# Shaping an antibody against LSm8

The starting design is an antibody Fv modelled against U6 snRNA-associated Sm-like protein LSm8 from Neocallimastigaceae.

Target: MANLQDYVDQHISVITNDGRVIIGVLKGYDQATNIILEHSVERIFRPTEGVESSELGLHIIRGDNIAIVGQIDVEEDESIDWSLVQANPILPVNYNLK

Starting design: VH: EVQLQQSGPELVKPGASVKISCKTSGYTYTSNAMYWVKQSLGKSLEWIGGNFIDFGVITYKQFFKGKATLTVDKSSSTAYMELRSLTSEDSAVYYCARWDFTDNADGFFWGQGTSVTVSS VL: DIVMTQSQKFMSTSVGDRVSVTCKSSQNVRNNLAWYQQKPGQSPKALIYSASNRQSGVPDHFTGSGSGTDFTLTISNVQSADLAEYFCQQYFNSLHTFGGGTKLEIK

Here is the predicted structure of the unmutated complex.
């Protein structure tokens, strides 16, 4: 079972249940698996325009909104010109009507 | 309801230190951040720093590094901010504010404020 | 840091008037914008969240509008009890920075 401790101080990618893609350095987590990221950026995918990057900086993601956590290869990630990438956004996972 | 009770007013001389307390009552057992905010007379609110208590993370705005030190005593549900090497520019009302990481970010729970006056 | 700017520091008005307090952010904060009222000697009180939603118990003559980088708090039919300072706050990230404030004075 993956342990969040192994990701501390690493660059990670988080996909939220509402379909957001957030990249940042994991600085900590709590008992509820809420996480705190530094230098975080949201990537907003658009089908007819390049990826928009929205700087979040210090950002908390609630544990109950985390769908996927993965470590990023920083060199590979930095080699991509995200402004040229066009793709559909990720749809919300199990999104329910309120 | 969560309530934050801050320590009383401080009148101090330049060069001294002060330690402001912020006690939480009505606490729900949720993760939180305790922010500290400065408000000088006639000026806006300035973010000093935050203690993200259960994460083991404390962050400061660059200007306040070395000026402020944030700590917490979990057993008494009391957060502290120490201000050192006080000058007249440190005279202000200081607030603690708690954020419980709710999905609807419809507010902080604010302390009542602590007035610090630095005079010769 | 996300810088929040309220260009008017003071506004003077009369009871019954309509005033608008503006706030600009240095980057897109979507609708993650709150408005606070602070009366003399008191801590801030939340009025508006998510740019346009009134907090429970807030009178309907307070209206928030805008999104992205440009936000407005409108106070219609100003009352003497509205004498206060008004701040915007972004909560797009966890650093929750504040605008410089606008003091509303009532003649």
């Amino acid at each position: 079972m993956a342990n969040l401790q192994d990701y501390v101080d690493q660059h990670i990618s988080v996909i939220t249940n509402d379909g957001r893609v957030i990249i940042g350095v994991l600085k900590g987590y709590d008992q509820a698996t809420n996480i705190i990221l530094e230098h975080s950026v949201e990537r907003i995918f658009r089908p007819t325009e390049g990826v928009e990057s929205s700087e979040l900086g210090l950002h908390i993601i609630r544990g109950d909104n985390i769908a996927i956590v993965g470590q990023i290869d920083v060199e590979e990630d930095e080699s991509i010109d995200w402004s040229l990438v066009q793709a559909n956004p990720i749809l919300p996972v199990n999104y329910n009507l309120k | 309801e969560v309530q934050l009770q801050q320590s009383g007013p401080e009148l101090v001389k330049p060069g001294a230190s002060v330690k402001i307390s912020c006690k939480t009552s009505g606490y729900t057992y949720t993760s939180n951040a305790m922010y500290w905010v400065k408000q000088s007379l006639g000026k806006s609110l300035e973010w000093i720093g935050g203690n993200f208590i259960d994460f083991g993370v404390i962050t400061y705005k660059q200007f306040f590094k070395g000026k402020a030190t944030l700590t917490v005593d979990k057993s008494s549900s009391t957060a502290y901010m120490e201000l050192r090497s006080l000058t007249s520019e440190d005279s202000a009302v200081y607030y603690c504010a708690r954020w419980d990481f709710t999905d609807n970010a419809d507010g902080f729970f604010w302390g009542q404020g602590t007035s610090v006056t630095v005079s010769s | 840091d996300i810088v929040m700017t309220q260009s008017q520091k003071f506004m003077s008005t009369s009871v019954g008037d309509r005033v608008s307090v503006t706030c600009k952010s240095s980057q897109n904060v979507r609708n993650n914008l709150a408005w606070y009222q602070q009366k003399p000697g008191q801590s801030p009180k939340a009025l508006i969240y998510s740019a346009s939603n009134r907090q429970s118990g807030v009178p309907d003559h307070f209206t928030g509008s805008g999104s992205g980088t440009d936000f407005t708090l409108t106070i219609s039919n100003v009352q003497s009890a509205d004498l206060a300072e008004y701040f915007c706050q972004q909560y797009f990230n966890s650093l929750h920075t504040f605008g410089g404030g606008t003091k509303l004075e009532i003649k």

Numbering runs sequentially along each chain. Binder residues are marked heavy or light; all others are the target's.

Heavy F52, F55, V57 and T59 in CDR-H2 cover a largely hydrophobic patch around target I36, L58 and I60. CDR-L3 follows the strand from L56 to I60, with light S94 pairing backbone to backbone with L58. Heavy S31 hydrogen-bonds to D30, and light R30 forms a salt bridge with E42.

Every structure and outcome here is computed, with no experimental confirmation.

## Mutant 1

Q: True or false: relative to the start, light N93W+S94A is predicted to favor binding.

A: True, strongly. Light W93 keeps asparagine's contacts with L56. Light A94 gives up a hydrogen bond to I60's backbone but keeps the pairing with L58 and now rests against it. A methyl plausibly suits this greasy spot, though either substitution could drive the gain. This mutant becomes the incumbent, the design carried forward.

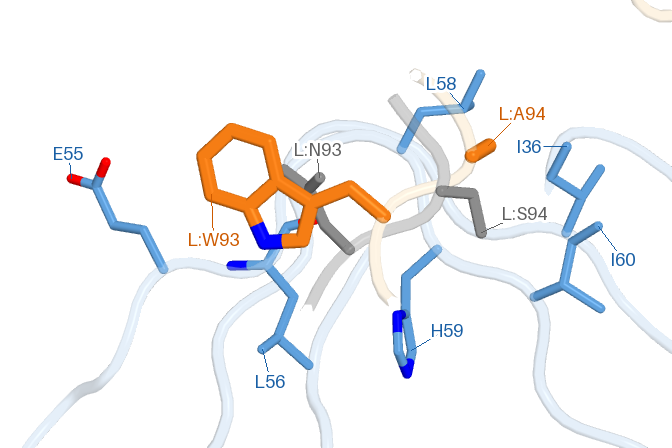
Light N93W+S94A near target L56, L58 and I60, with old side chains gray, new ones orange and target residues blue. Dashes in these pictures mark polar contacts in a single prediction; a bond that most other predictions lack is treated as absent in the text.

## Mutant 2

Q: Does heavy D54H+F101Y improve predicted binding?

A: No, it is a regression. Heavy position 54 only grazes the target either way, while heavy Y101 trades phenylalanine's packing against N34 for glancing contacts, a possible cause. The incumbent stays.

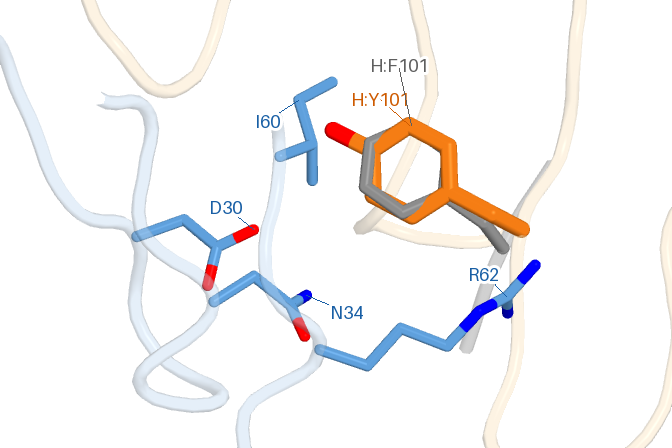
Heavy F101Y near target D30, N34, I60 and R62.

## Mutant 3

Q: How does heavy T59V+N104L fare against the incumbent in the prediction?

A: It fares worse. Heavy V59 still meets L58, but heavy L104 loses asparagine's faint contact with R62 and D64. The heavy D106 salt bridge to R62 and heavy S31 hydrogen bond to D30 also disappear, perhaps outweighing new bonds to E55's backbone.

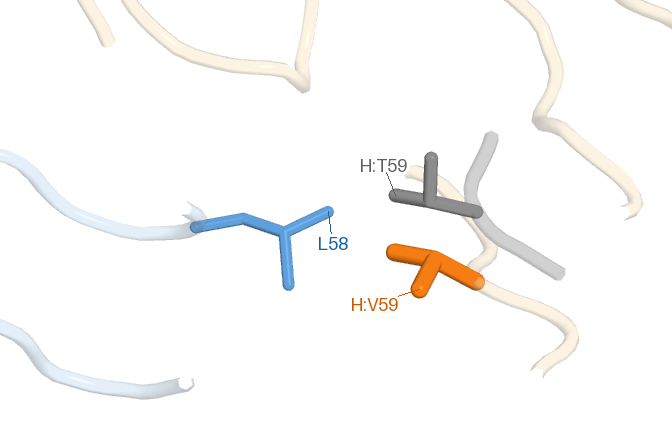
Heavy T59V beside target L58.

## Mutant 4

Q: Would you expect heavy N104T + light A94S to loosen the binder's hold?

A: Yes, the predicted hold loosens greatly. Heavy T104 gains packing against D64 and light S94 adds a hydrogen bond to L58's backbone, while light F92 leaves L56. Together with mutant 1, this suggests alanine matters at light 94, without isolating it.

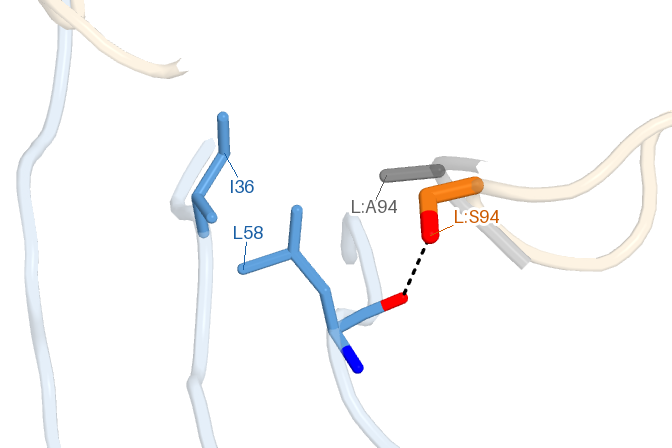
Light A94S near target I36 and L58.

## Mutant 5

Q: How does heavy F55H + light A94I look for binding?

A: Very poor; predicted binding deteriorates sharply. No reliable pose emerges. Histidine may be too polar for heavy F55's seat beside I36, or isoleucine too bulky where light A94 pairs with L58.

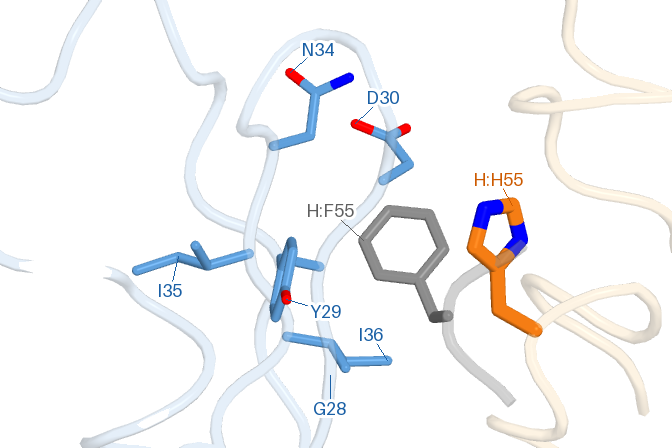
Heavy F55H laid onto the incumbent's pose, near target Y29, N34 and I36.

## Mutant 6

Q: How does heavy Y29Q+F55W alter the modelled interaction?

A: It is diminished. Heavy position 29 makes no lasting contact before or after. Heavy W55 loses I35 but reaches I60 and hydrogen-bonds to target Y29's backbone. These contacts do not explain the decline.

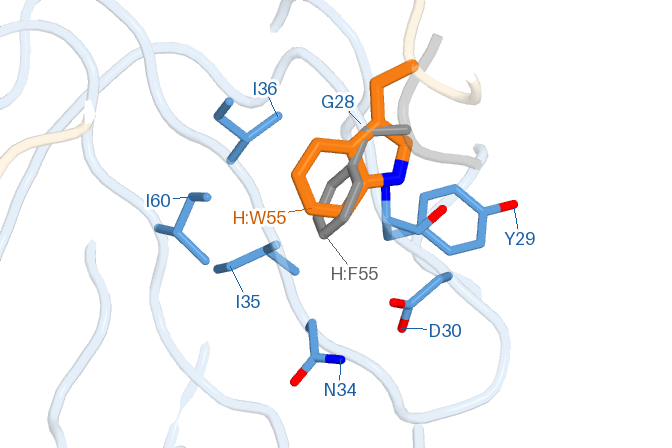
Heavy F55W near target Y29, I35, I36 and I60.

## Mutant 7

Q: True or false: heavy D103N+N104W is predicted to favor binding.

A: False; it disfavors it. Replacing heavy D103 removes a like charge near D64, but neither new side chain settles on the target, and light R30 stops packing against R20. Any relief from repulsion seems insufficient.

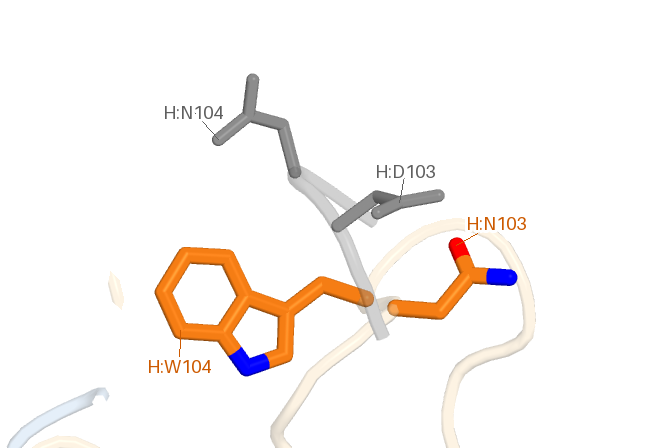
Heavy D103N+N104W, with the old binder laid onto the new pose and no target residue close enough to draw.

## Mutant 8

Q: Is heavy S31D + light A94L an improvement in predicted binding?

A: No, a large regression, with no trustworthy pose. Heavy S31 hydrogen-bonds to D30 and N34 in the incumbent, so aspartate there may repel D30. Leucine at light 94 may crowd the pairing with L58.

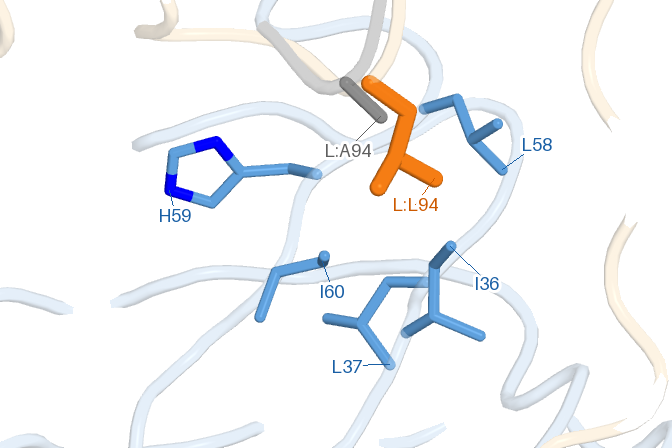
Light A94L laid onto the incumbent's pose, near target I36, L58 and I60.

## Mutant 9

Q: How does light N32D+F92Q fare?

A: It is predicted to fare better. Light position 32 stays off the target. Light Q92 keeps the L56 packing and backbone hydrogen bond to H59, but no longer leans on H59. Light Q27 and W93 gain bonds to E55's backbone, so the benefit may be indirect. Both substitutions join the incumbent.

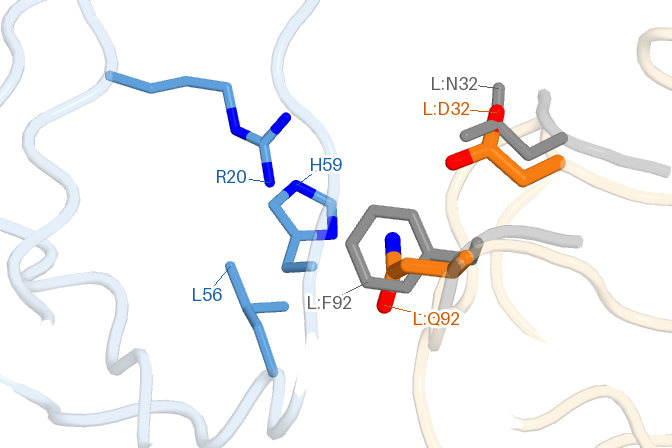
Light N32D+F92Q with target R20, L56 and H59.

## Mutant 10

Q: Would you expect heavy T59Y + light W93N to loosen the hold?

A: No, the predicted hold tightens. Heavy Y59 keeps L58 and reaches E38, adding packing and a hydrogen bond. Light N93 retains only faint contact where tryptophan lies along E55 to G57. Tyrosine's long, hydroxyl-tipped side chain plausibly outweighs that loss. This is the new incumbent.

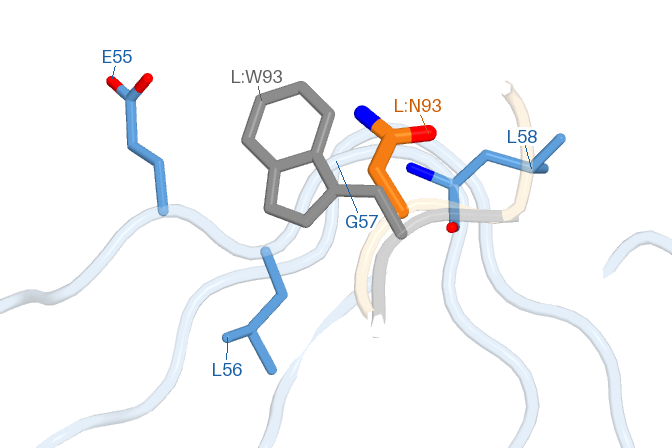
Light W93N beside target E55, L56, G57 and L58.

## Mutant 11

Q: How does heavy F101D + light N93Y look for binding?

A: Very poor; predicted binding falls steeply, and the pose is uncertain. Heavy F101's ring, which rests against N34, gives way to a charge, while light 93 grows bulkier beside L56. Either could be responsible.

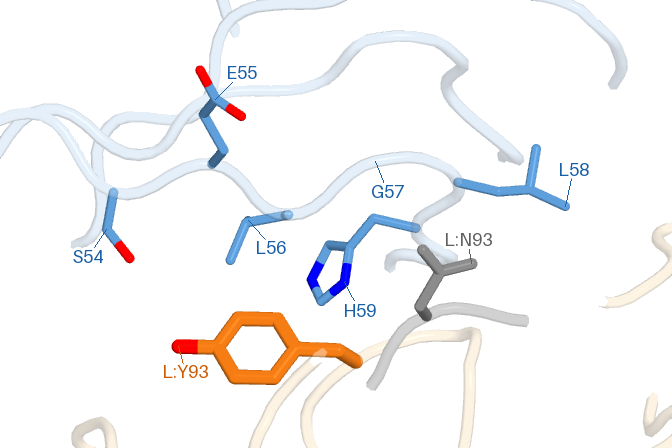
Light N93Y near target S54 through H59.

## Mutant 12

Q: How does light Q92I+N93Y alter the modelled interaction?

A: It is greatly diminished. Light I92 keeps the backbone bond to H59 but loses L56, while light Y93 lies against both. Heavy Y59 loses E38 and heavy F55 loses I60, suggesting a disturbance across the interface.

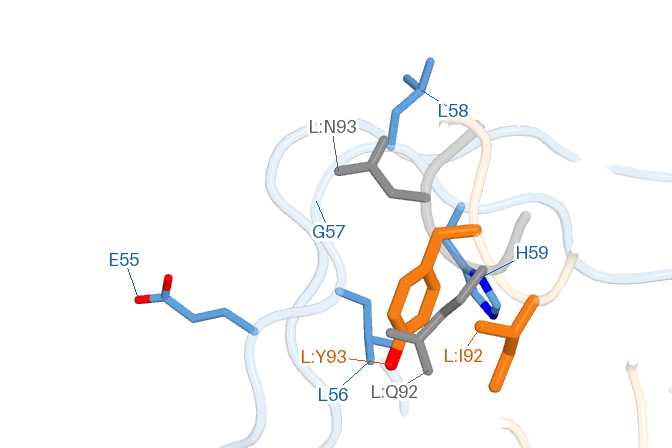
Light Q92I+N93Y near target L56, L58 and H59.

## Mutant 13

Q: True or false: light Q27K+A94N is predicted to favor binding.

A: False; it strongly disfavors it. Light K27 loses glutamine's bond to E55's backbone, and light N94 loses both pairing and packing with L58. Again, light 94 appears to accept little beyond a methyl.

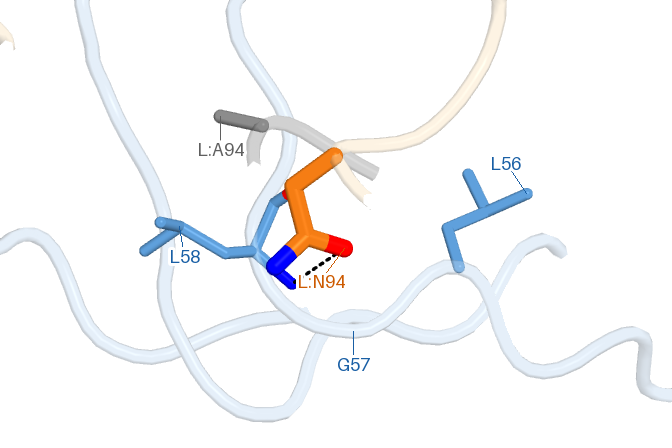
Light A94N beside target L56, G57 and L58.

## Mutant 14

Q: Does heavy F101N + light R30K improve predicted binding?

A: No, it is a large regression. Heavy position 101 moves its contact from N34 to R62, and light 30 switches its salt bridge from D18 to E42. Heavy S31 also loses its bonds to D30 and N34, which may contribute.

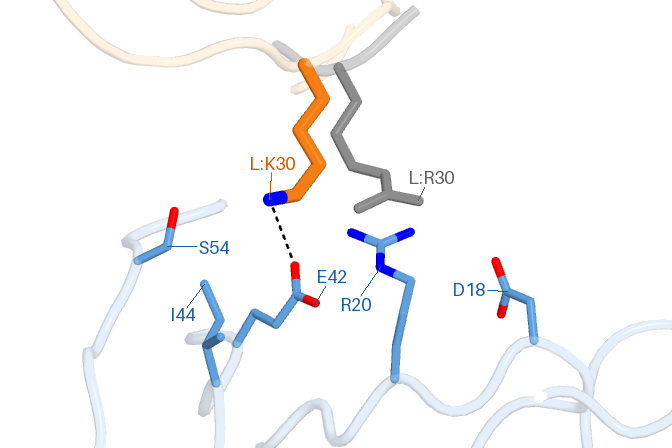
Light R30K near target D18, R20 and E42.

## Mutant 15

Q: How does light R30Y+Q92F fare compared with the incumbent?

A: It is predicted to fare worse. Light Y30 exchanges the D18 salt bridge and R20 packing for a hydrogen bond to E42. Light F92 regains packing against H59, apparently too little compensation, and heavy A105 loses its backbone bond to R62.

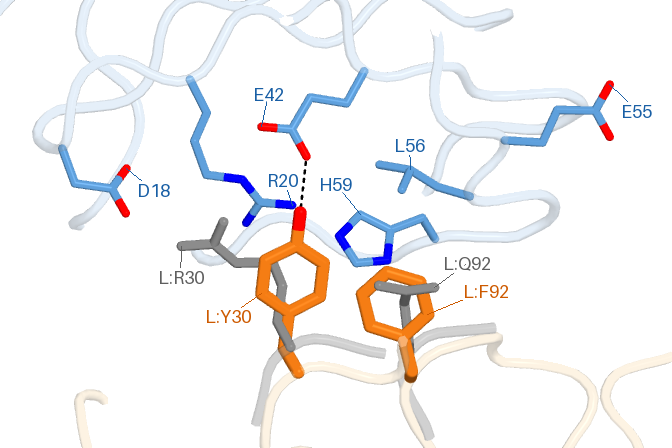
Light R30Y+Q92F with target D18, R20, E42, L56 and H59.

## Mutant 16

Q: Would you expect heavy F55R+Y59L to loosen the hold?

A: Yes, the predicted hold loosens greatly, leaving no dependable pose. Arginine would bring charge against I36 and I60, and leucine cannot reproduce heavy Y59's hydrogen bond to E38. Both are plausible costs.

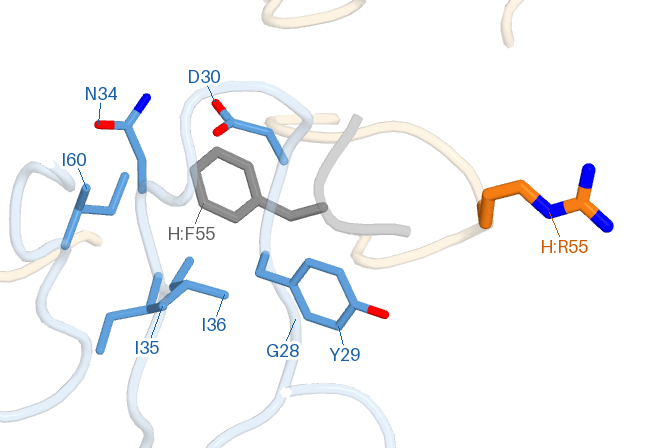
Heavy F55R laid onto the incumbent's pose, near target Y29, I36 and I60.

## Mutant 17

Q: How does heavy F55Y + light R30G look for binding?

A: Very poor; predicted binding deteriorates sharply. Of phenylalanine's broad footprint, heavy Y55 keeps only target Y29, perhaps because its hydroxyl fits badly. Light G30, lacking a side chain, loses D18 and R20.

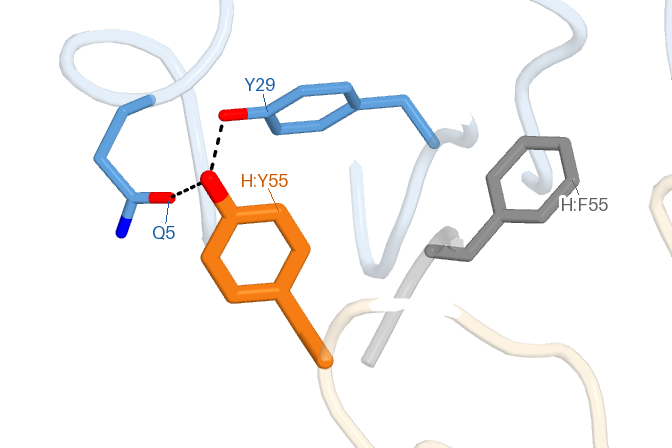
Heavy F55Y near target Q5 and Y29, with the old binder laid onto the new pose.

## Mutant 18

Q: How does heavy F55L+T102V alter the modelled interaction?

A: It leaves it about unaltered. Heavy L55 loses G28 and I35 but covers the rest of the patch, and heavy V102 drops a backbone bond to R62. A ring at heavy 55 seems dispensable. The incumbent stays.

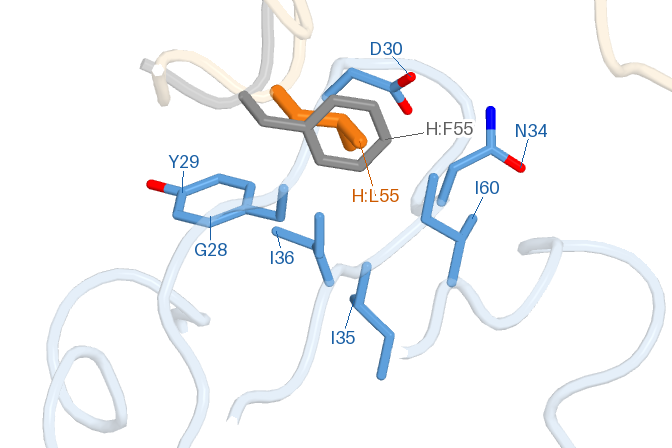
Heavy F55L near target Y29, N34, I36 and I60.

## What the target wants

The best design is mutant 10, predicted to bind far better than the start. It carries heavy T59Y and light N32D+F92Q+S94A.

Final design: VH: EVQLQQSGPELVKPGASVKISCKTSGYTYTSNAMYWVKQSLGKSLEWIGGNFIDFGVIYYKQFFKGKATLTVDKSSSTAYMELRSLTSEDSAVYYCARWDFTDNADGFFWGQGTSVTVSS VL: DIVMTQSQKFMSTSVGDRVSVTCKSSQNVRNDLAWYQQKPGQSPKALIYSASNRQSGVPDHFTGSGSGTDFTLTISNVQSADLAEYFCQQYQNALHTFGGGTKLEIK

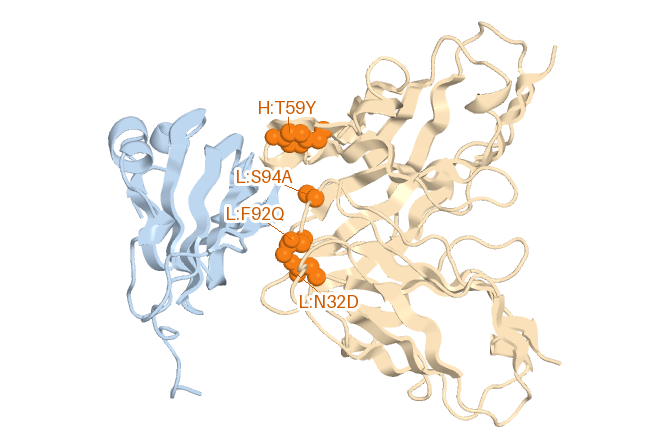
The final complex, target pale blue and binder pale orange, with side chains that differ from the start as orange spheres.

Because substitutions come in pairs, preferences at single positions are inferences. The predictions favor nonpolar cover over target I36, L58 and I60. Heavy 55 suits phenylalanine, with leucine apparently tolerated, while mutants carrying histidine, arginine, tyrosine or tryptophan there lose ground. Light 94 suits alanine, its backbone paired with L58; every larger or more polar replacement accompanies a steep decline.

Around that core, the predictions favor tyrosine at heavy 59 reaching E38, serine at heavy 31 bonding to D30 and N34, phenylalanine at heavy 101 against N34, and arginine at light 30 bridging to D18. Glutamine at light 92 does well alongside light D32, and light 93 needs no large ring. They disfavor crowding the paired strand, adding charge to the hydrophobic patch, and sacrificing the surrounding polar contacts, including heavy D106's salt bridge to target R62.